Substitutions in a minibinder against aspartate 1-decarboxylase

Target, aspartate 1-decarboxylase: MNISLLRTKIHRATVTGADLNYEGSVSICPDLIKASGLLMNERVDIYNCNNGARFSTYVIKGKKGEICLNGAAARHVQKGDLVIICSYCGLSMDEAKKHEPTVVFVNAKNKVTEKRKEDRKNNK

Starting binder: MSREAVEELIRHAERLEEAYREGNRYGESRAFEDLFFVAADNPGDRELLKEINRAALDLEKIRELKALLERLKAAA

Predicted starting complex, target first:
Amino acid sequence: MNISLLRTKIHRATVTGADLNYEGSVSICPDLIKASGLLMNERVDIYNCNNGARFSTYVIKGKKGEICLNGAAARHVQKGDLVIICSYCGLSMDEAKKHEPTVVFVNAKNKVTEKRKEDRKNNK
Amino acid sequence: MSREAVEELIRHAERLEEAYREGNRYGESRAFEDLFFVAADNPGDRELLKEINRAALDLEKIRELKALLERLKAAA
Repeated sequence: MNISLLRTKIHRATVTGADLNYEGSVSICPDLIKASGLLMNERVDIYNCNNGARFSTYVIKGKKGEICLNGAAARHVQKGDLVIICSYCGLSMDEAKKHEPTVVFVNAKNKVTEKRKEDRKNNK
Repeated sequence: MSREAVEELIRHAERLEEAYREGNRYGESRAFEDLFFVAADNPGDRELLKEINRAALDLEKIRELKALLERLKAAA
């Protein structure tokens, strides 16, 4: 039996743009892609902290500092909104017991301020 | 909003406060997400989402959120 667990998360990143006239995706700063371990075209769930919207899209490489929602995803955000960007993975029960998700914390300019894998003693 | 949802929000706000006091950034992010998901499932209360976002800032804002939730509980 496989269950879905958080693989990686960028916590409360700032939306820098929304582009209705581009293919559905999220353009993500290269430094955040590196820190999070997100892959090109990986499916992510995005939660808009300001309006409560929850939607899915695919990762593409953006510009430095960029978090831009493209295509249909652009309808869910405004520049300046805070979003949580999550990727999930399917794991066996045995893998799940050993799993530590990656969490990336950022400042208002989308620069990494802290990156950690959660260790088990901090998991409630 | 149902009484059950408000009570769940109160429990998560308490988790957020505890995580903040302990310097547990992972616990803060989890408690914040749980607050977000309960609030987002109860649309039409943009003030609640605003206060949840403010609660990520510091302990005073967490306490203000808890006070709001107690008022919502009394009204439920």

Every binding verdict here comes from a predicted interface, so structures and outcomes alike are computed, not measured.

1. Q: What does Y26W/F37H/A55L do to the starting binder? Y26 touches target V103 and hydrogen-bonds to E118, F37 lies against target Y47 and R54, and A55 has no lasting contact.

A: Predicted binding is improved, and this variant becomes the current lead. W26 spreads across target L6, P101, V103, E118 and N123, while H37 keeps target Y47 and hydrogen-bonds to R54. L55 stays off the interface. The broader ring or the new bond may help, but neither is tested alone.

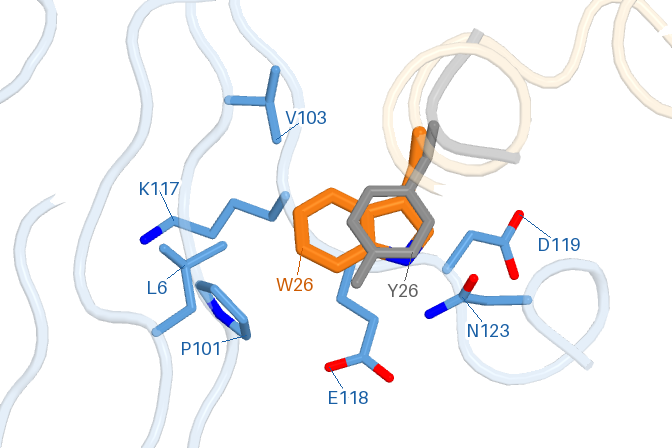
Y26W near target V103, E118 and N123, with the old side chain gray, the new one orange and target residues blue. Each close-up shows one of several predicted models, with close polar atoms joined by dashes; the discussion ignores those that don't recur across predictions.

2. Q: How does N53L fare in helix 3, where the asparagine hydrogen-bonds to target R12 and the backbone of C49?

A: It is predicted to stabilize the complex and is carried forward. L53 rests against target C49, and target R12 now pairs with binder Y20 and E28, the latter also bonding to target H11. A nonpolar side chain probably suits the cysteine while leaving the arginine to other partners.

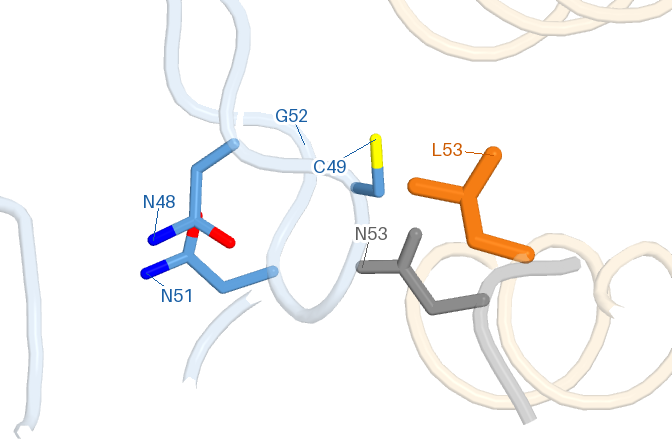
N53L near target C49 and N51, with the old binder laid onto the new pose.

3. Q: What follows from R15P, at a helix 1 position with no regular target contact?

A: Predicted binding is essentially unchanged, so the current lead stays. P15 makes no contact either. Proline usually strains a helix, but no cost shows here.

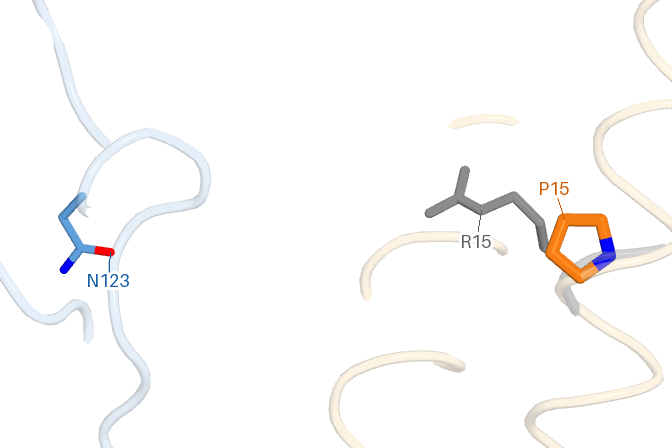
R15P with target N123.

4. Q: What happens when L53M replaces the leucine resting on target C49?

A: The variant leaves predicted binding about the same and is not kept. M53 only grazes target C49, and contacts elsewhere shift both ways: binder R25 regains a salt bridge to target E114, while binder E28 loses target H11. Either nonpolar side chain seems acceptable.

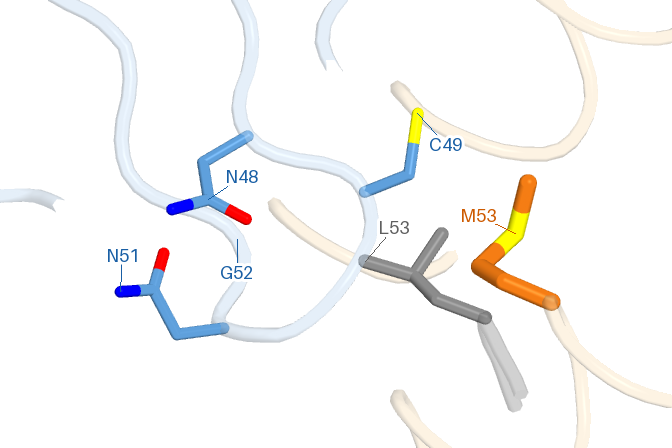
L53M beside target N48, C49 and N51.

5. Q: What is the effect of R25L/A40W/L57Q? R25 touches target F105, A40 touches target R54, and L57 lies against target R12 and L82, with a backbone hydrogen bond to R12.

A: Predicted binding is sharply reduced, and the current lead stands. The binder cannot be placed reliably, so its new contacts are unknown. Tryptophan may crowd target R54, or glutamine may spoil a nonpolar contact, but the causes cannot be separated.

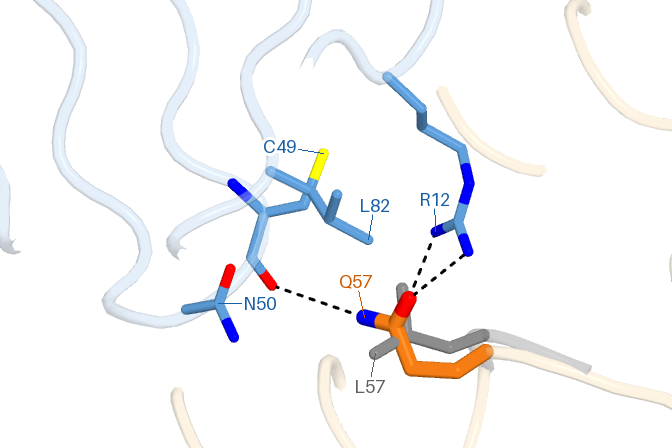
L57Q with target R12, C49 and L82.

6. Q: Does A67R matter, given that this helix 4 alanine has no steady partner on the target?

A: Predicted binding is effectively unchanged, and the substitution is left behind. The arginine finds no partner either, probably because it is too far from the target.

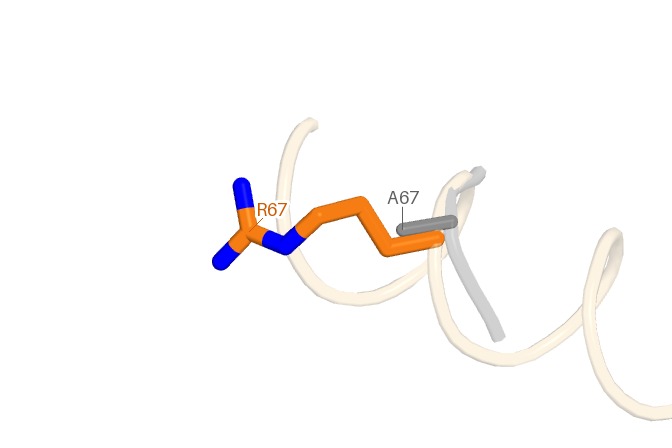
A67R, with no target residue close enough to draw.

7. Q: What about E51R, a charge reversal at a helix 3 position that does not engage the target?

A: No real change in binding is predicted, and the current lead keeps E51. R51 also stays free of the target, suggesting that charge here matters little.

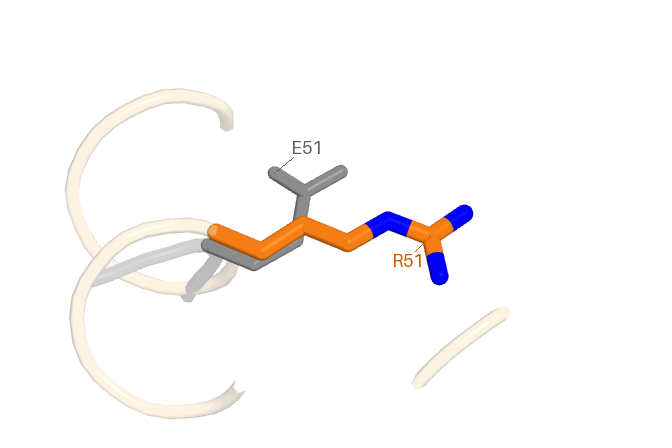
E51R, with no target residue within drawing range.

8. Q: How does the complex respond to L57V, which shortens the side chain lying against target R12 and L82?

A: The substitution is predicted to destabilize it and is dropped. V57 keeps the backbone hydrogen bond to target R12 but loses both packing contacts, although binder F32 gains target H11 and R12. Leucine's extra reach appears to matter.

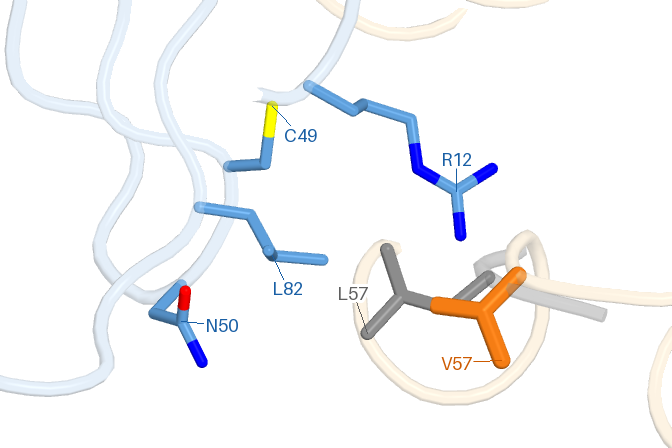
L57V near target R12, C49 and L82.

9. Q: What does E28W do in helix 2, where the glutamate hydrogen-bonds to target H11 and forms a salt bridge with R12?

A: Predicted binding is reduced, so E28 stays. The tryptophan lies against the same target residues without those polar bonds, and binder Y20 loses its hydrogen bond to target R12. A carboxylate probably suits this basic patch better than a large ring.

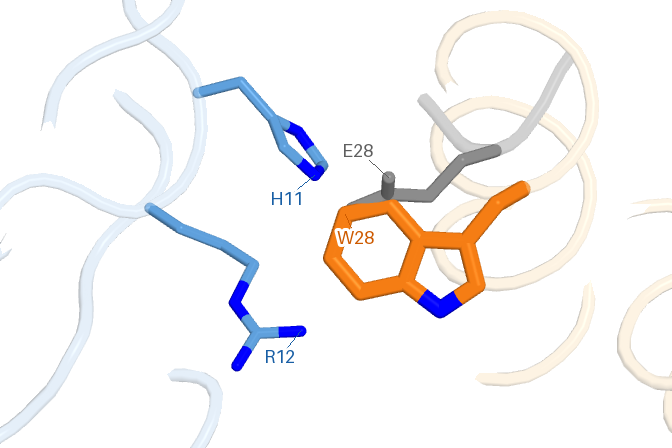
E28W beside target H11 and R12.

10. Q: What comes of R30N, at an arginine that forms a salt bridge with target E118?

A: Predicted binding is about unchanged, and the current lead is retained. N30 hydrogen-bonds to the same glutamate, so a neutral polar contact may be enough here.

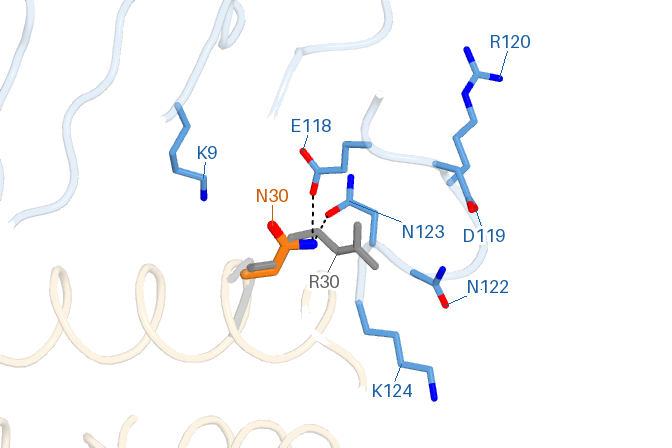
R30N near target K9, E118 and N123.

11. Q: How does N24Y/R25L/W26D compare? Binder loop residue N24 has no stable contact, R25 touches target F105, and W26 lies along target R116, K117 and E118.

A: The variant is level with the current lead in predicted binding and is not adopted. Y24 brushes target N122, L25 touches target F105 and E114, and D26 forms a salt bridge with target R116 while sitting near the like charge of E118. Binder E28 loses its bonds to target H11 and R12. Gains and losses plausibly cancel.

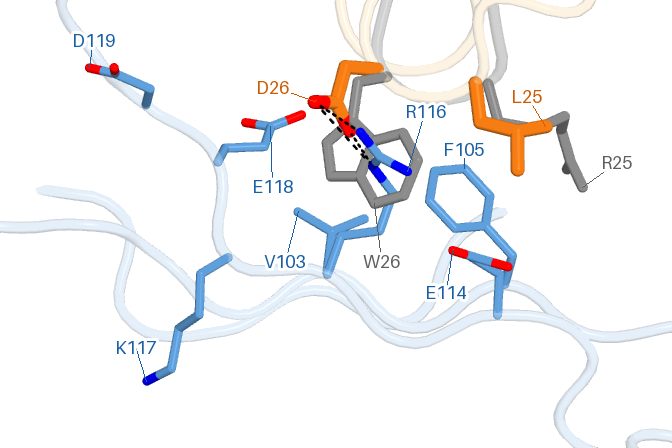
W26D and R25L with target F105, E114, R116 and E118.

12. Q: What results from E28Y/R30G/F36A? E28 bonds to target H11 and R12, R30 pairs with target E118, and F36 covers target Y47, N48, G52 and R54.

A: The combination is predicted to destabilize the complex severely and is discarded. No dependable bound arrangement emerges. Losing the F36 ring is a plausible cause, but the variant also removes charged contacts and puts a flexible glycine in helix 2.

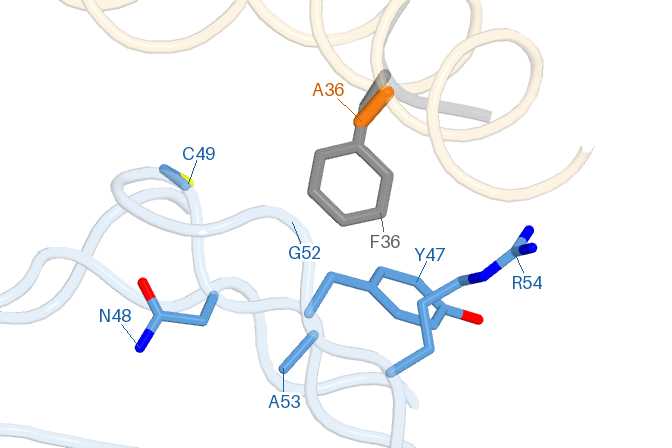
F36A near target Y47, G52 and R54, with the variant laid onto the earlier design's pose.

13. Q: What happens with L49F, at a helix 3 leucine that lightly brushes target N51 and G52?

A: Predicted binding is greatly reduced, and L49 is kept. F49 presses against target G52, while binder L57 loses target L82. The larger ring may shift helix 3, though these modest contact changes do not explain so large a drop.

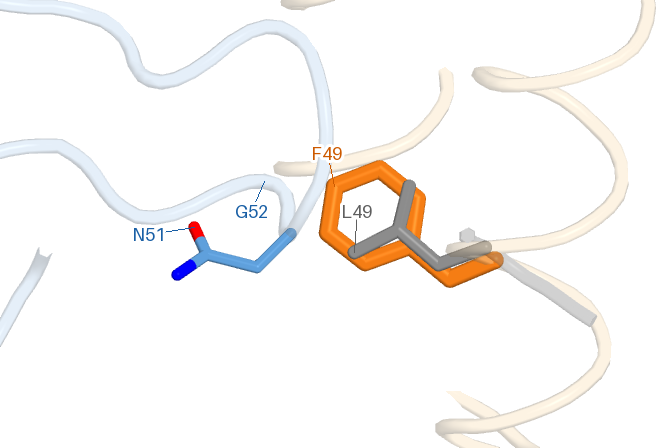
L49F beside target N51 and G52.

14. Q: How does V6I/E33Q/L59P fare? E33 forms a salt bridge with target K9, while V6 in helix 1 and L59 in a loop make no lasting target contact.

A: Predicted binding is improved, making this variant the current lead. Q33 hydrogen-bonds to target K9 and Y88 and touches Y47. Binder L57 gains target C49, while binder Y20 loses its bond to target R12. An amide can both donate and accept hydrogen bonds, which may suit this site. I6 and P59 stay off the interface but could contribute through the binder's shape.

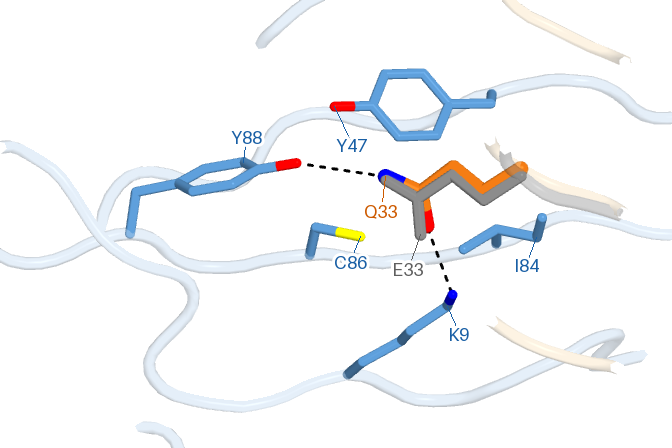
E33Q among target K9, Y47 and Y88.

15. Q: What does R25E/Q33W/F36M do? R25 rests on target F105, Q33 meets target K9, Y47 and Y88, and F36 covers target Y47, N48, G52 and R54.

A: Predicted binding is reduced by a wide margin, and the current lead holds. The binder's placement is too uncertain to read contacts. Crowding at position 33, loss of the ring at 36 or repulsion between binder E25 and target E114 could each contribute.

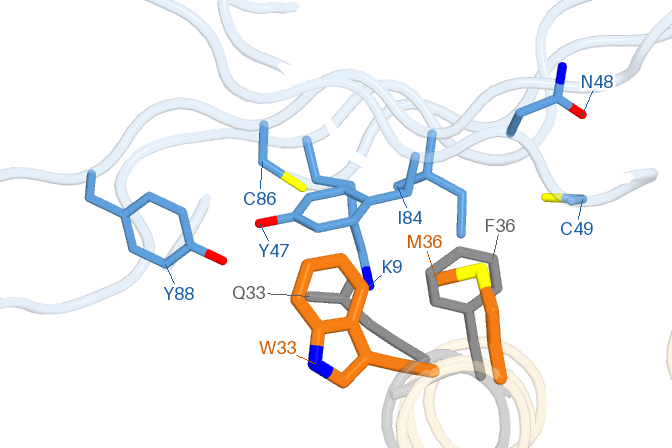
Q33W and F36M with target K9, Y47, N48 and Y88.

16. Q: What is the effect of W26K, where the tryptophan now touches target V103, R116, E118 and N123?

A: This single substitution is predicted to destabilize the complex strongly and is rejected. The model settles on no trustworthy pose. Lysine lacks the broad ring and may be repelled by target R116. That would fit the tolerated aspartate in variant 11, which pairs with that arginine, albeit alongside other substitutions.

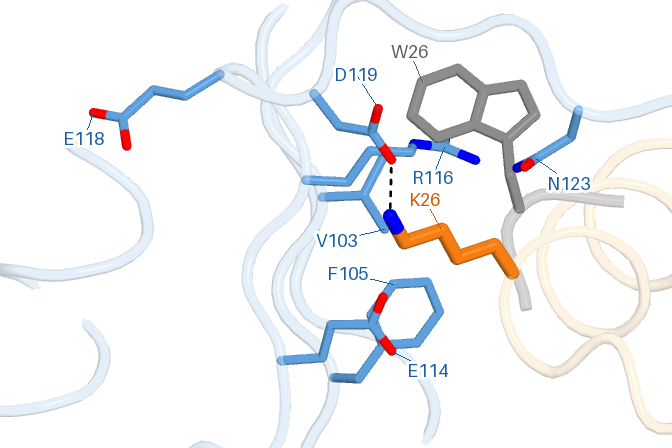
W26K near target V103, R116, E118 and N123.

17. Q: What follows from R25K/E28M/D41F? R25 touches target F105, while E28 and D41 form salt bridges with target R12 and R54, respectively.

A: Predicted binding is much reduced, so none is carried forward. K25 keeps target F105 and pairs with E114, but M28 has no steady contact and F41 merely leans on target R54. Binder H37 and S29 lose hydrogen bonds to target R54 and K9, respectively. Depriving both arginines of their acidic partners is the likely cost.

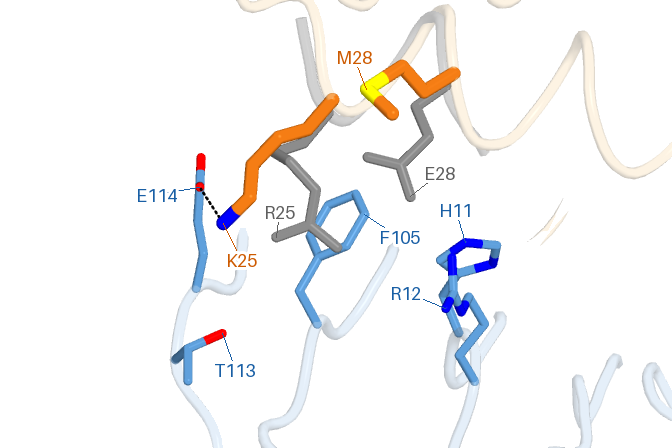
R25K and E28M with target H11, R12, F105 and E114.

18. Q: How does Y20R/F32M/L57F compare? Y20 grazes target R12, F32 sits on target C49 and I84, and L57 contacts target R12, C49 and L82.

A: The variant is predicted to destabilize the complex greatly and is set aside. It has no reliable docked position, so explanations are tentative: binder R20 may repel target R12, and the reshaped nonpolar side chains may fit poorly around target C49.

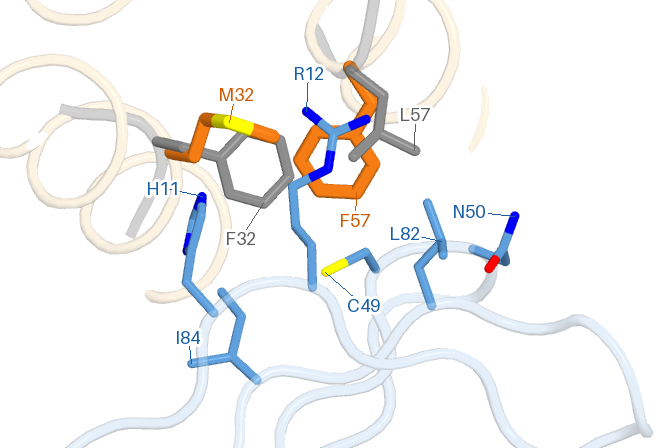
L57F and F32M near target R12, C49, L82 and I84, with the variant laid onto the earlier design's pose.

The best design overall is variant 14, which carries V6I/Y26W/E33Q/F37H/N53L/A55L/L59P. Its interface is confidently modelled, and its predicted binding is greatly improved over the start.

Final binder: MSREAIEELIRHAERLEEAYREGNRWGESRAFQDLFHVAADNPGDRELLKEILRLALDPEKIRELKALLERLKAAA

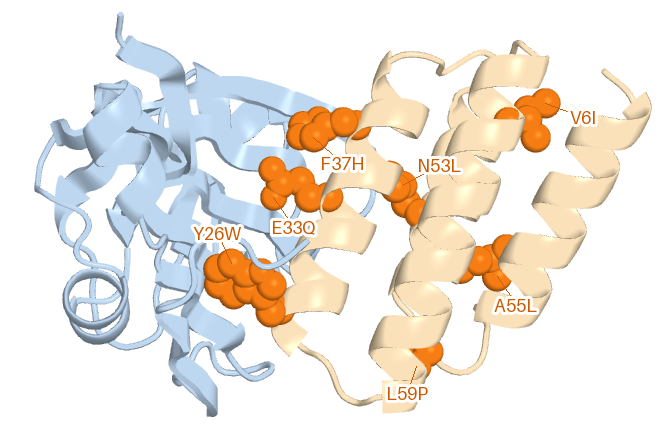
The whole final complex, with the target pale blue, the binder pale orange and side chains that differ from the start as orange spheres.

The predictions favor an interface carried by helix 2 and supported by helix 3. Aromatic side chains supply much of the packing: W26 against target V103, R116 and E118, F32 on target C49 and I84, and F36 across target Y47 to R54, although both phenylalanines are changed only in combinations. Helix 3 does best with leucine or methionine at 53, beside target C49, and with leucine at 57, long enough to reach target R12 and L82.

Around this packing, the favored design gives the target's basic residues acidic or polar partners: binder E28 for target R12, binder H37 and D41 for target R54, and binder S29 and Q33 for target K9. Position 30 accepts arginine or asparagine, and the substitutions tried at 15, 51 and 67 make little difference. The predictions argue against lysine at 26, tryptophan in place of the acid at 28, phenylalanine at 49 and valine at 57.